# Editing a minibinder against UDP-N-acetylenolpyruvoylglucosamine reductase

The target is the FAD-binding PCMH-type domain of this enzyme from Polynucleobacter asymbioticus.

Target: FDASAELAYEITSAEQIPEVMESIAAQKLSWRVLGGGSNVILPKVLPGATLLMNITGAEITSSNQEHSLVAVGGGVNWHDFVLWSLDNDLPGLENLALIPGTVGAAPIQNIGAYGIEVADYIDSIEAFDAHTDSFVTLPKSACHFAYRDSYFKQHPHRFIVTKVVFKLPKQ

Starting binder: MLTLEEKVEEARKMAEEVLKRKGGEYSEDFLEQMLDNFFDWYGDSDDEEYEKAREEIIKRFRR

Backbone model:
Amino acid sequence: FDASAELAYEITSAEQIPEVMESIAAQKLSWRVLGGGSNVILPKVLPGATLLMNITGAEITSSNQEHSLVAVGGGVNWHDFVLWSLDNDLPGLENLALIPGTVGAAPIQNIGAYGIEVADYIDSIEAFDAHTDSFVTLPKSACHFAYRDSYFKQHPHRFIVTKVVFKLPKQ
Amino acid sequence: MLTLEEKVEEARKMAEEVLKRKGGEYSEDFLEQMLDNFFDWYGDSDDEEYEKAREEIIKRFRR
Repeated sequence: FDASAELAYEITSAEQIPEVMESIAAQKLSWRVLGGGSNVILPKVLPGATLLMNITGAEITSSNQEHSLVAVGGGVNWHDFVLWSLDNDLPGLENLALIPGTVGAAPIQNIGAYGIEVADYIDSIEAFDAHTDSFVTLPKSACHFAYRDSYFKQHPHRFIVTKVVFKLPKQ
Repeated sequence: MLTLEEKVEEARKMAEEVLKRKGGEYSEDFLEQMLDNFFDWYGDSDDEEYEKAREEIIKRFRR
């Protein structure tokens, strides 16, 4: 990023978020979440608080004959995760390669290409709900995925996605 | 900020990494899909220059 933020918080674990959000609320600041890898043009100074989403990690948490569940930190680069999935013999996401952004951002607009949407491969999403000051886990059915849309996009300035659990077919 | 040529070269390299991992079912359609993914989601930008660059990469790949 070439832009600077008025105030920036690096988020490397979900446990940081309640205190950061309490501080932001006490200062009456607006806030936004940014991840790496975006090529969008930003103003030189970003007003309010910027949360830099850097929660990392990709882990196969369970596996059966038909699929694997994979838990991925919201700060993981999307394209890098697609490559990781192929390296681990978990096909399905290759049609969504090269889309910029992070794993945590992907469900917000339900990224998609050529008849495939990320929602097709999501099991659940973990997020911080700034309206209730608590963590939630939303199953896929509660995310209301639609074309370029989701429950998260429908409620702007509310959710901080920390982890996405994918359900990926086995090769 | 990367120049247009640098973004185009980055996209080509990223697409090549996917193709290597997929194995031997390379196709021009898949390469075009990968480049569309890069430029369609790139953001609100100058589409005419990006379309020219995208087509130049596809042309180089065909040879």

Every structure and effect reported here is computed by modelling the interface, not measured.

## Trial 1

What does A15L + K22L + M34R do to the starting binder?

Result: Predicted affinity is higher, making this the parent. On binder helix 2, Met34 lay against the target's Asn95, Ala97 and Leu98; Arg34 instead hydrogen-bonds to the Asn95 backbone. On helix 1, Leu22 trades lysine's contact with target Glu94 for nonpolar contact with Leu86, while position 15 still only grazes Leu98. No single edit can be credited.

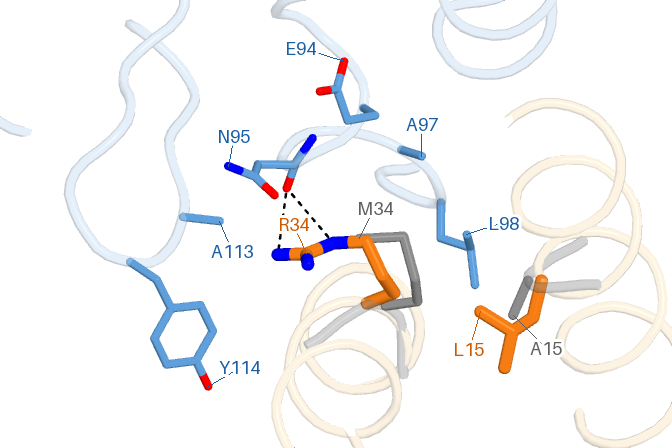
M34R and A15L near target Asn95, Ala97 and Leu98, with old side chains gray, new ones orange and target residues blue. Dashes in these pictures mark polar contacts in a single prediction; the discussion ignores those that don't recur across predictions.

## Trial 2

How does Q33D + F38V fare?

Result: Predicted affinity is much lower. Both helix 2 positions keep their target partners, Tyr114 for Asp33 and Leu98 for Val38, but the binder loses hydrogen bonds to His79 and the Asn95 backbone. Valine may fill the space beside Leu98 less well than phenylalanine.

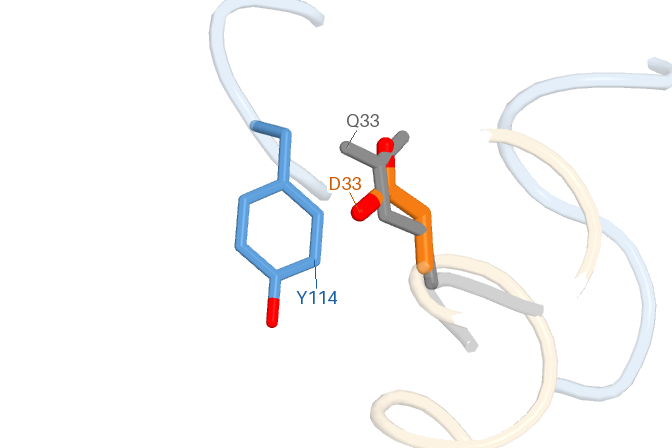
Q33D beside target Tyr114.

## Trial 3

What follows from Q33R + W41Y + R54K?

Result: The variant has higher predicted affinity and becomes the parent. Arg33 stays against target Tyr114. Like tryptophan, Tyr41 on helix 2 rests on target Pro100, but it also meets Asn39 and hydrogen-bonds to the Val40 backbone. Binder Arg34 adds a hydrogen bond to target Asn95. Position 54, on helix 3, has no lasting target contact before or after.

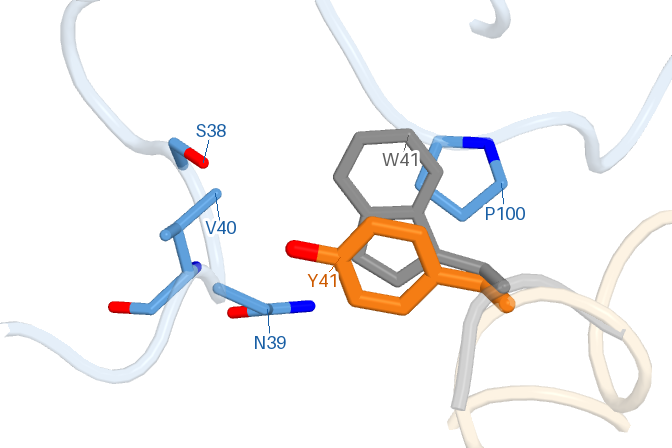
W41Y among target Asn39, Val40 and Pro100.

## Trial 4

What about E10I + M14E + R33K?

Result: Predicted affinity is about the same, and the parent stays. On helix 1, position 10 remains off the interface, and Glu14 keeps methionine's contacts with target His79 and Leu98, including a backbone hydrogen bond to His79. Lys33 preserves both the positive charge and the contact with target Tyr114.

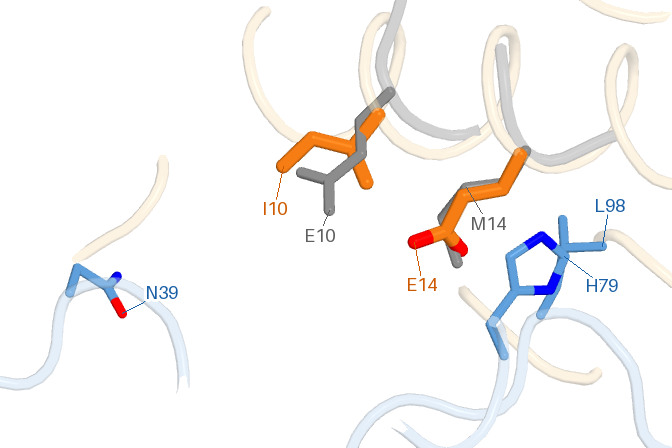
M14E and E10I with target Asn39, His79 and Leu98.

## Trial 5

How does the binder respond to E17A + R21V + Y41V?

Result: Predicted affinity is far lower, with no reliable placement on the target. In the parent, Glu17 hydrogen-bonds to target His79, Arg21 on the same helix forms a salt bridge with Asp87, and Tyr41 bonds to the Val40 backbone. The short, nonpolar replacements cannot make these bonds.

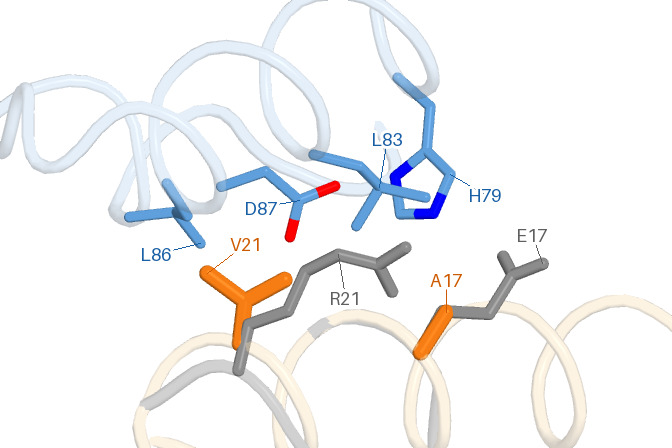
R21V and E17A overlaid on the parent's pose, near target His79, Leu83 and Asp87.

## Trial 6

Where does M14L + V18Y + Y41T lead?

Result: It leads to lower predicted affinity. On helix 1, Leu14 keeps the old contacts. Val18 touched only target Ala97, whereas Tyr18 also reaches Leu83, Leu86, Glu94 and Leu98. However, Thr41 retains only target Pro100, and the bonds from binder Glu17 to His79 and from binder Arg34 to Asn95 are partly lost. Added contact at one position does not guarantee a gain.

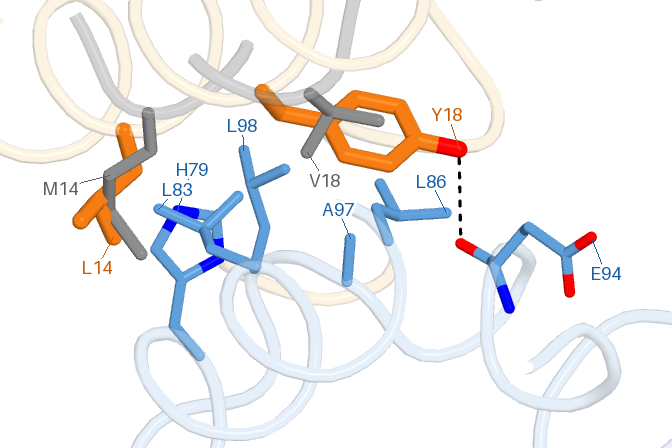
V18Y and M14L near target His79, Leu83, Glu94 and Leu98.

## Trial 7

What is the effect of L2I + L15R?

Result: Predicted affinity is much lower, and the docking is uncertain. Leu2, in the binder's opening loop, only brushed target Asn39, and Leu15 only brushed Leu98. Such light contacts do not explain the drop, though a charge at position 15 might disturb the binder's own packing.

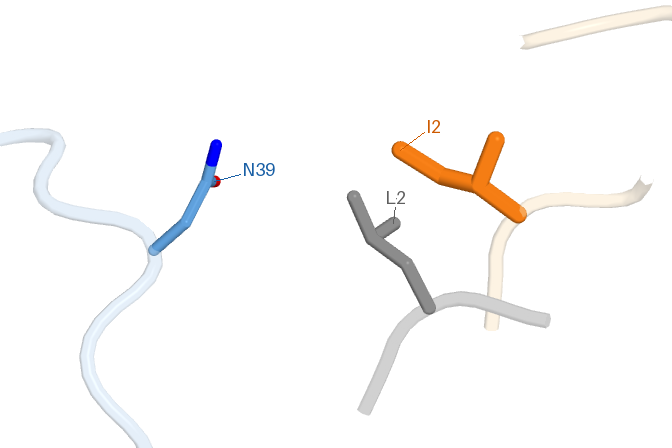
L2I overlaid on the parent's pose, beside target Asn39.

## Trial 8

What happens with R21H + R34I?

Result: Far lower affinity is predicted. His21 still touches target Leu83, Leu86 and Asp87 but lacks the salt bridge. Ile34 lies against target Asn95 without arginine's hydrogen bonds. Touching the same residues seems a poor substitute for these polar interactions.

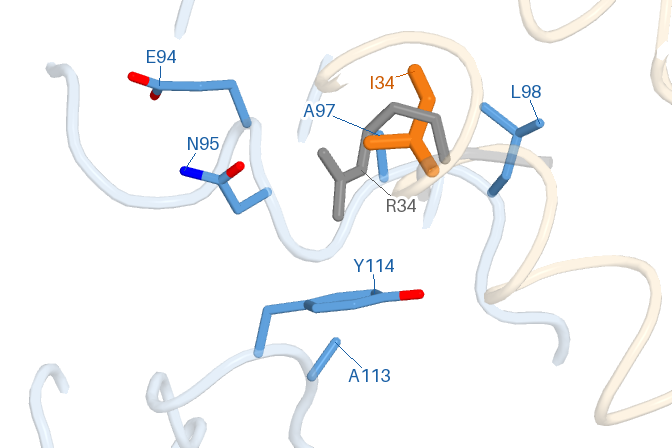
R34I near target Glu94, Asn95 and Leu98.

## Trial 9

How does R34M + Y41W compare with the parent?

Result: Predicted affinity is lower with these two starting residues restored. Met34 touches target Asn95 and Leu98 but cannot donate arginine's hydrogen bonds. Trp41 keeps target Pro100 while giving up Asn39 and Val40. This suggests that Arg34, Tyr41 or both contributed to the earlier gains.

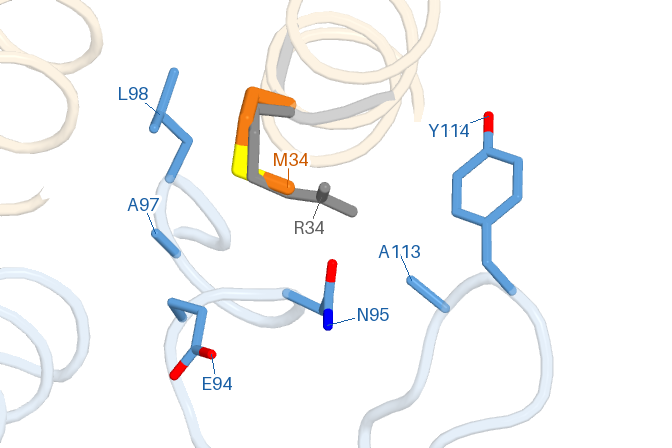
R34M near target Asn95, Ala97 and Leu98.

## Trial 10

What does M14F + L35F + F38Y bring?

Result: It brings much lower predicted affinity. Phe14 still touches target His79 and Leu98 but loses the backbone hydrogen bond. On helix 2, Phe35 gives up leucine's faint contact with target Leu98, while Tyr38 keeps its own. Extra bulk around Leu98 may shift the helices.

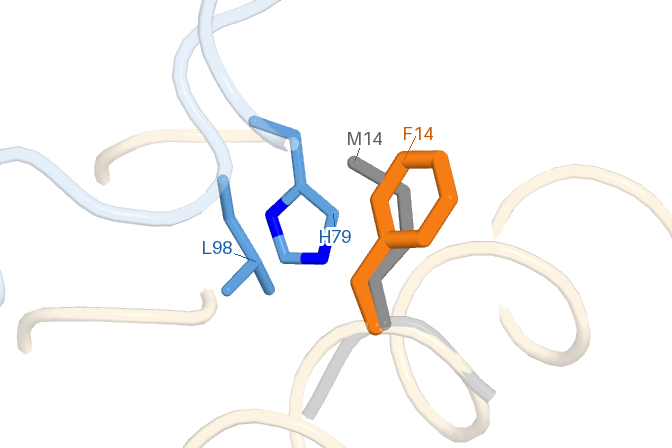
M14F beside target His79 and Leu98.

## Trial 11

How does E10H + A11F + L35V turn out?

Result: Predicted affinity is far lower. His10 stays off the interface. On helix 1, Phe11 presses on target Leu98, which alanine only skimmed, while Val35 loses touch with it. Binder Glu17 and Arg34 each lose a hydrogen bond to the target, perhaps because the new ring alters the fit.

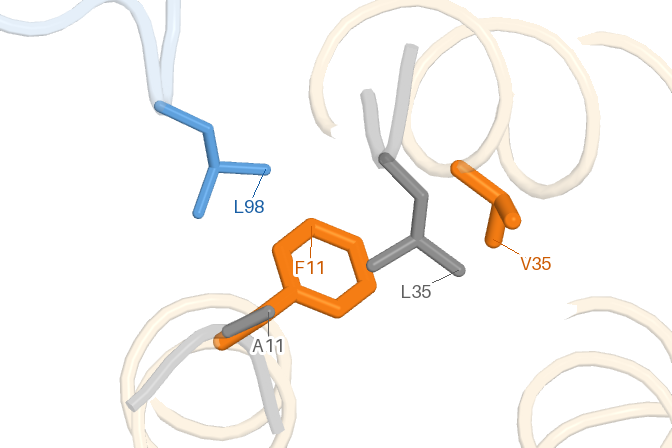
A11F and L35V around target Leu98.

## Trial 12

What comes of E10N + R21K + N37A?

Result: Predicted affinity is essentially unchanged, so the parent is kept. Asn10 makes no lasting target contact, and Lys21 preserves the salt bridge to target Asp87. On helix 2, Ala37 keeps target Ile99 but loses Leu98 and asparagine's hydrogen bonds to the Asn95 and Ala97 backbone. Those bonds appear dispensable in this combination.

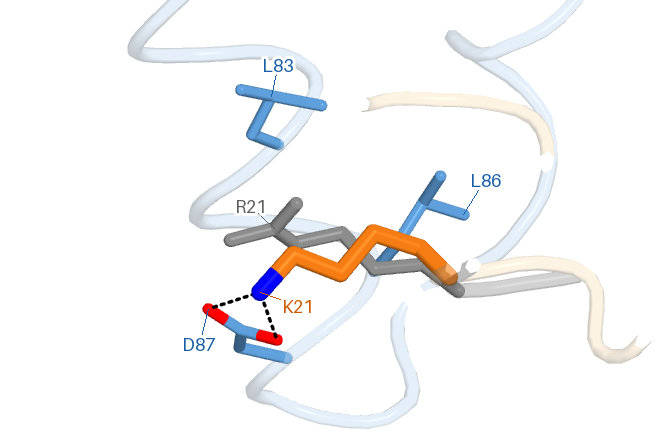
R21K beside target Leu83, Leu86 and Asp87.

## Trial 13

What does L2M + K52E do?

Result: Predicted affinity is higher, and this variant becomes the parent. Met2 drops leucine's slight contact with target Asn39, and position 52 on helix 3 has no lasting target contact with either charge. The contacts do not explain the gain.

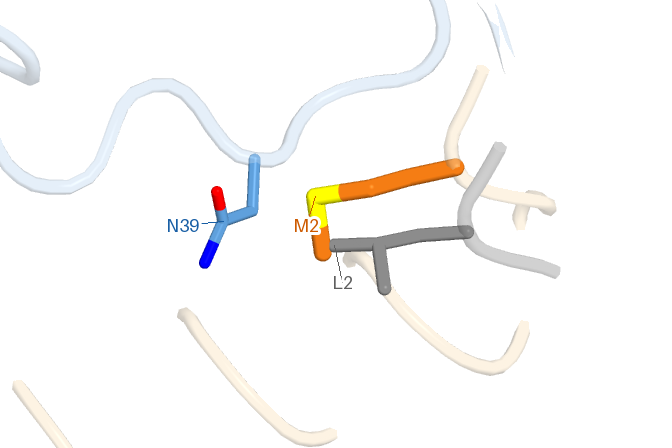
L2M near target Asn39.

## Trial 14

How does A11W + R33M + L35K perform?

Result: Much lower affinity is predicted. Trp11, like alanine, only skims target Leu98, and Lys35 loses contact with it. Met33 stays on target Tyr114 without a charge. Hydrogen bonds to target His79 and Asn95 disappear, possibly because bulk at 11 or charge at 35 unsettles the binder's helices.

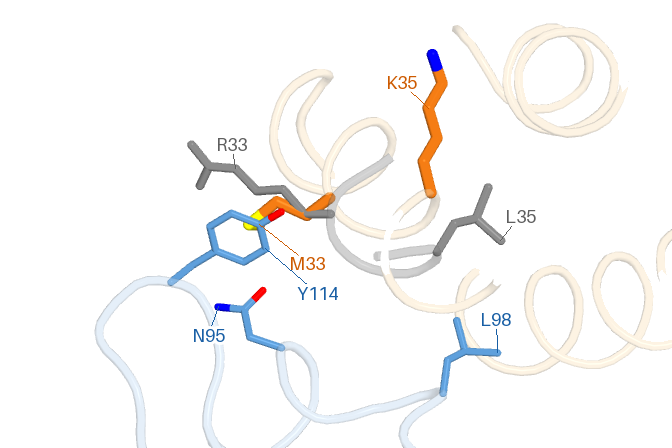
R33M and L35K with target Asn95, Leu98 and Tyr114.

## Trial 15

What is the outcome of R21D + F38L + Y41F?

Result: Predicted affinity is far lower, and no dependable binding position emerges. Asp21 would put a negative charge where arginine paired with target Asp87. Leu38 removes the ring beside target Leu98, and Phe41 removes the hydroxyl from the ring on Pro100. Charge repulsion is one plausible cause.

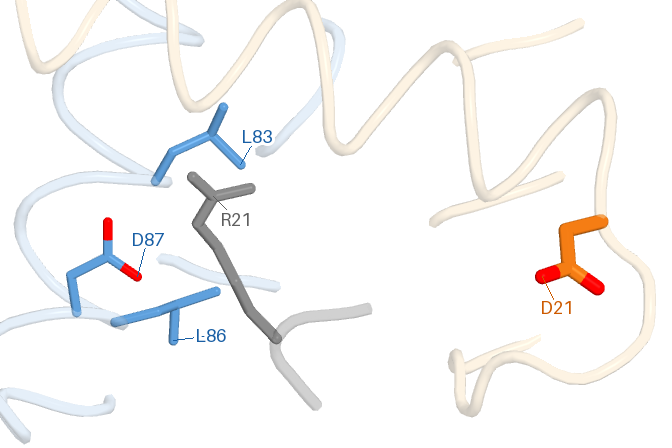
R21D overlaid on the parent's pose, near target Leu83, Leu86 and Asp87.

## Trial 16

What results from R21M + F38I?

Result: Predicted affinity is much lower, with the binder's placement uncertain. Met21 is long enough to mimic arginine's stem against target Leu83 and Leu86, but cannot form the salt bridge with Asp87. Ile38 replaces the ring against target Leu98 with a smaller, branched side chain. Either loss could matter.

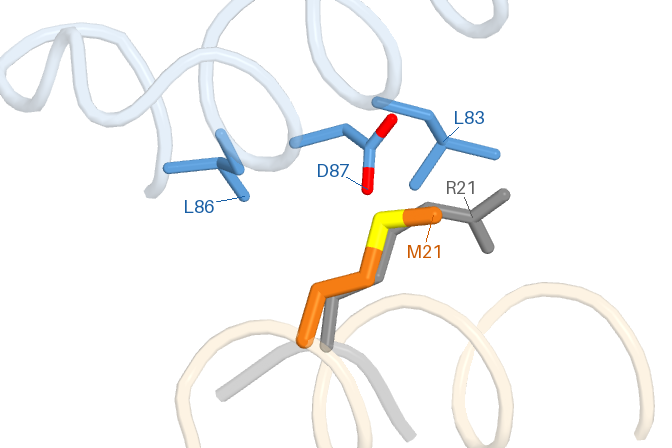
R21M with target Leu83, Leu86 and Asp87.

## What the predictions favor

The best design comes from trial 13 and carries L2M + A15L + K22L + Q33R + R34 in place of Met34 + W41Y + K52E + R54K. Its interface is confidently modelled, and its predicted affinity is far higher than the starting binder's.

Final binder: MMTLEEKVEEARKMLEEVLKRLGGEYSEDFLERRLDNFFDYYGDSDDEEYEEAKEEIIKRFRR

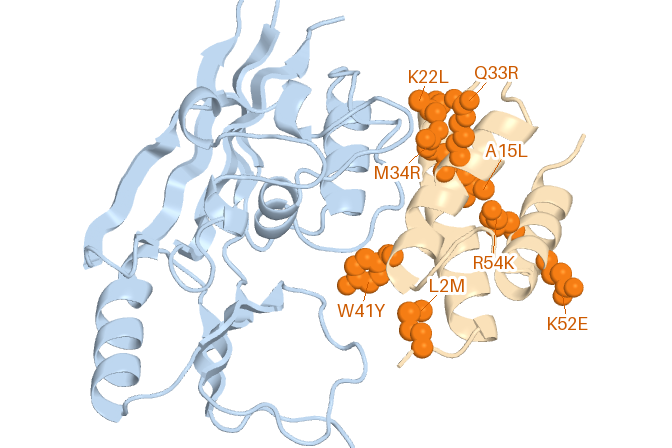
The final complex, with the target pale blue, the binder pale orange and side chains that differ from the start as orange spheres.

Because edits came in groups, these preferences are inferences. On binder helix 1, the predictions favor a long, positive side chain at 21, arginine or lysine, lying across target Leu83 and Leu86 to reach Asp87. Glu17 supplies a hydrogen bond to target His79, with Met14, Val18 and Leu22 packing nearby.

On binder helix 2, they favor arginine or lysine at 33 against target Tyr114, Arg34 hydrogen-bonding to Asn95, Phe38 on Leu98 and Tyr41 on Pro100. Binder Asp36 also bonds to target Tyr114, while Asn37 appears replaceable.

The predictions disfavor losing the positive charge at binder position 21, nonpolar residues at 34, large rings at 11, and replacing Leu35 or Phe38. Every variant that changed 35 or 38 had much lower predicted affinity, though always alongside other edits.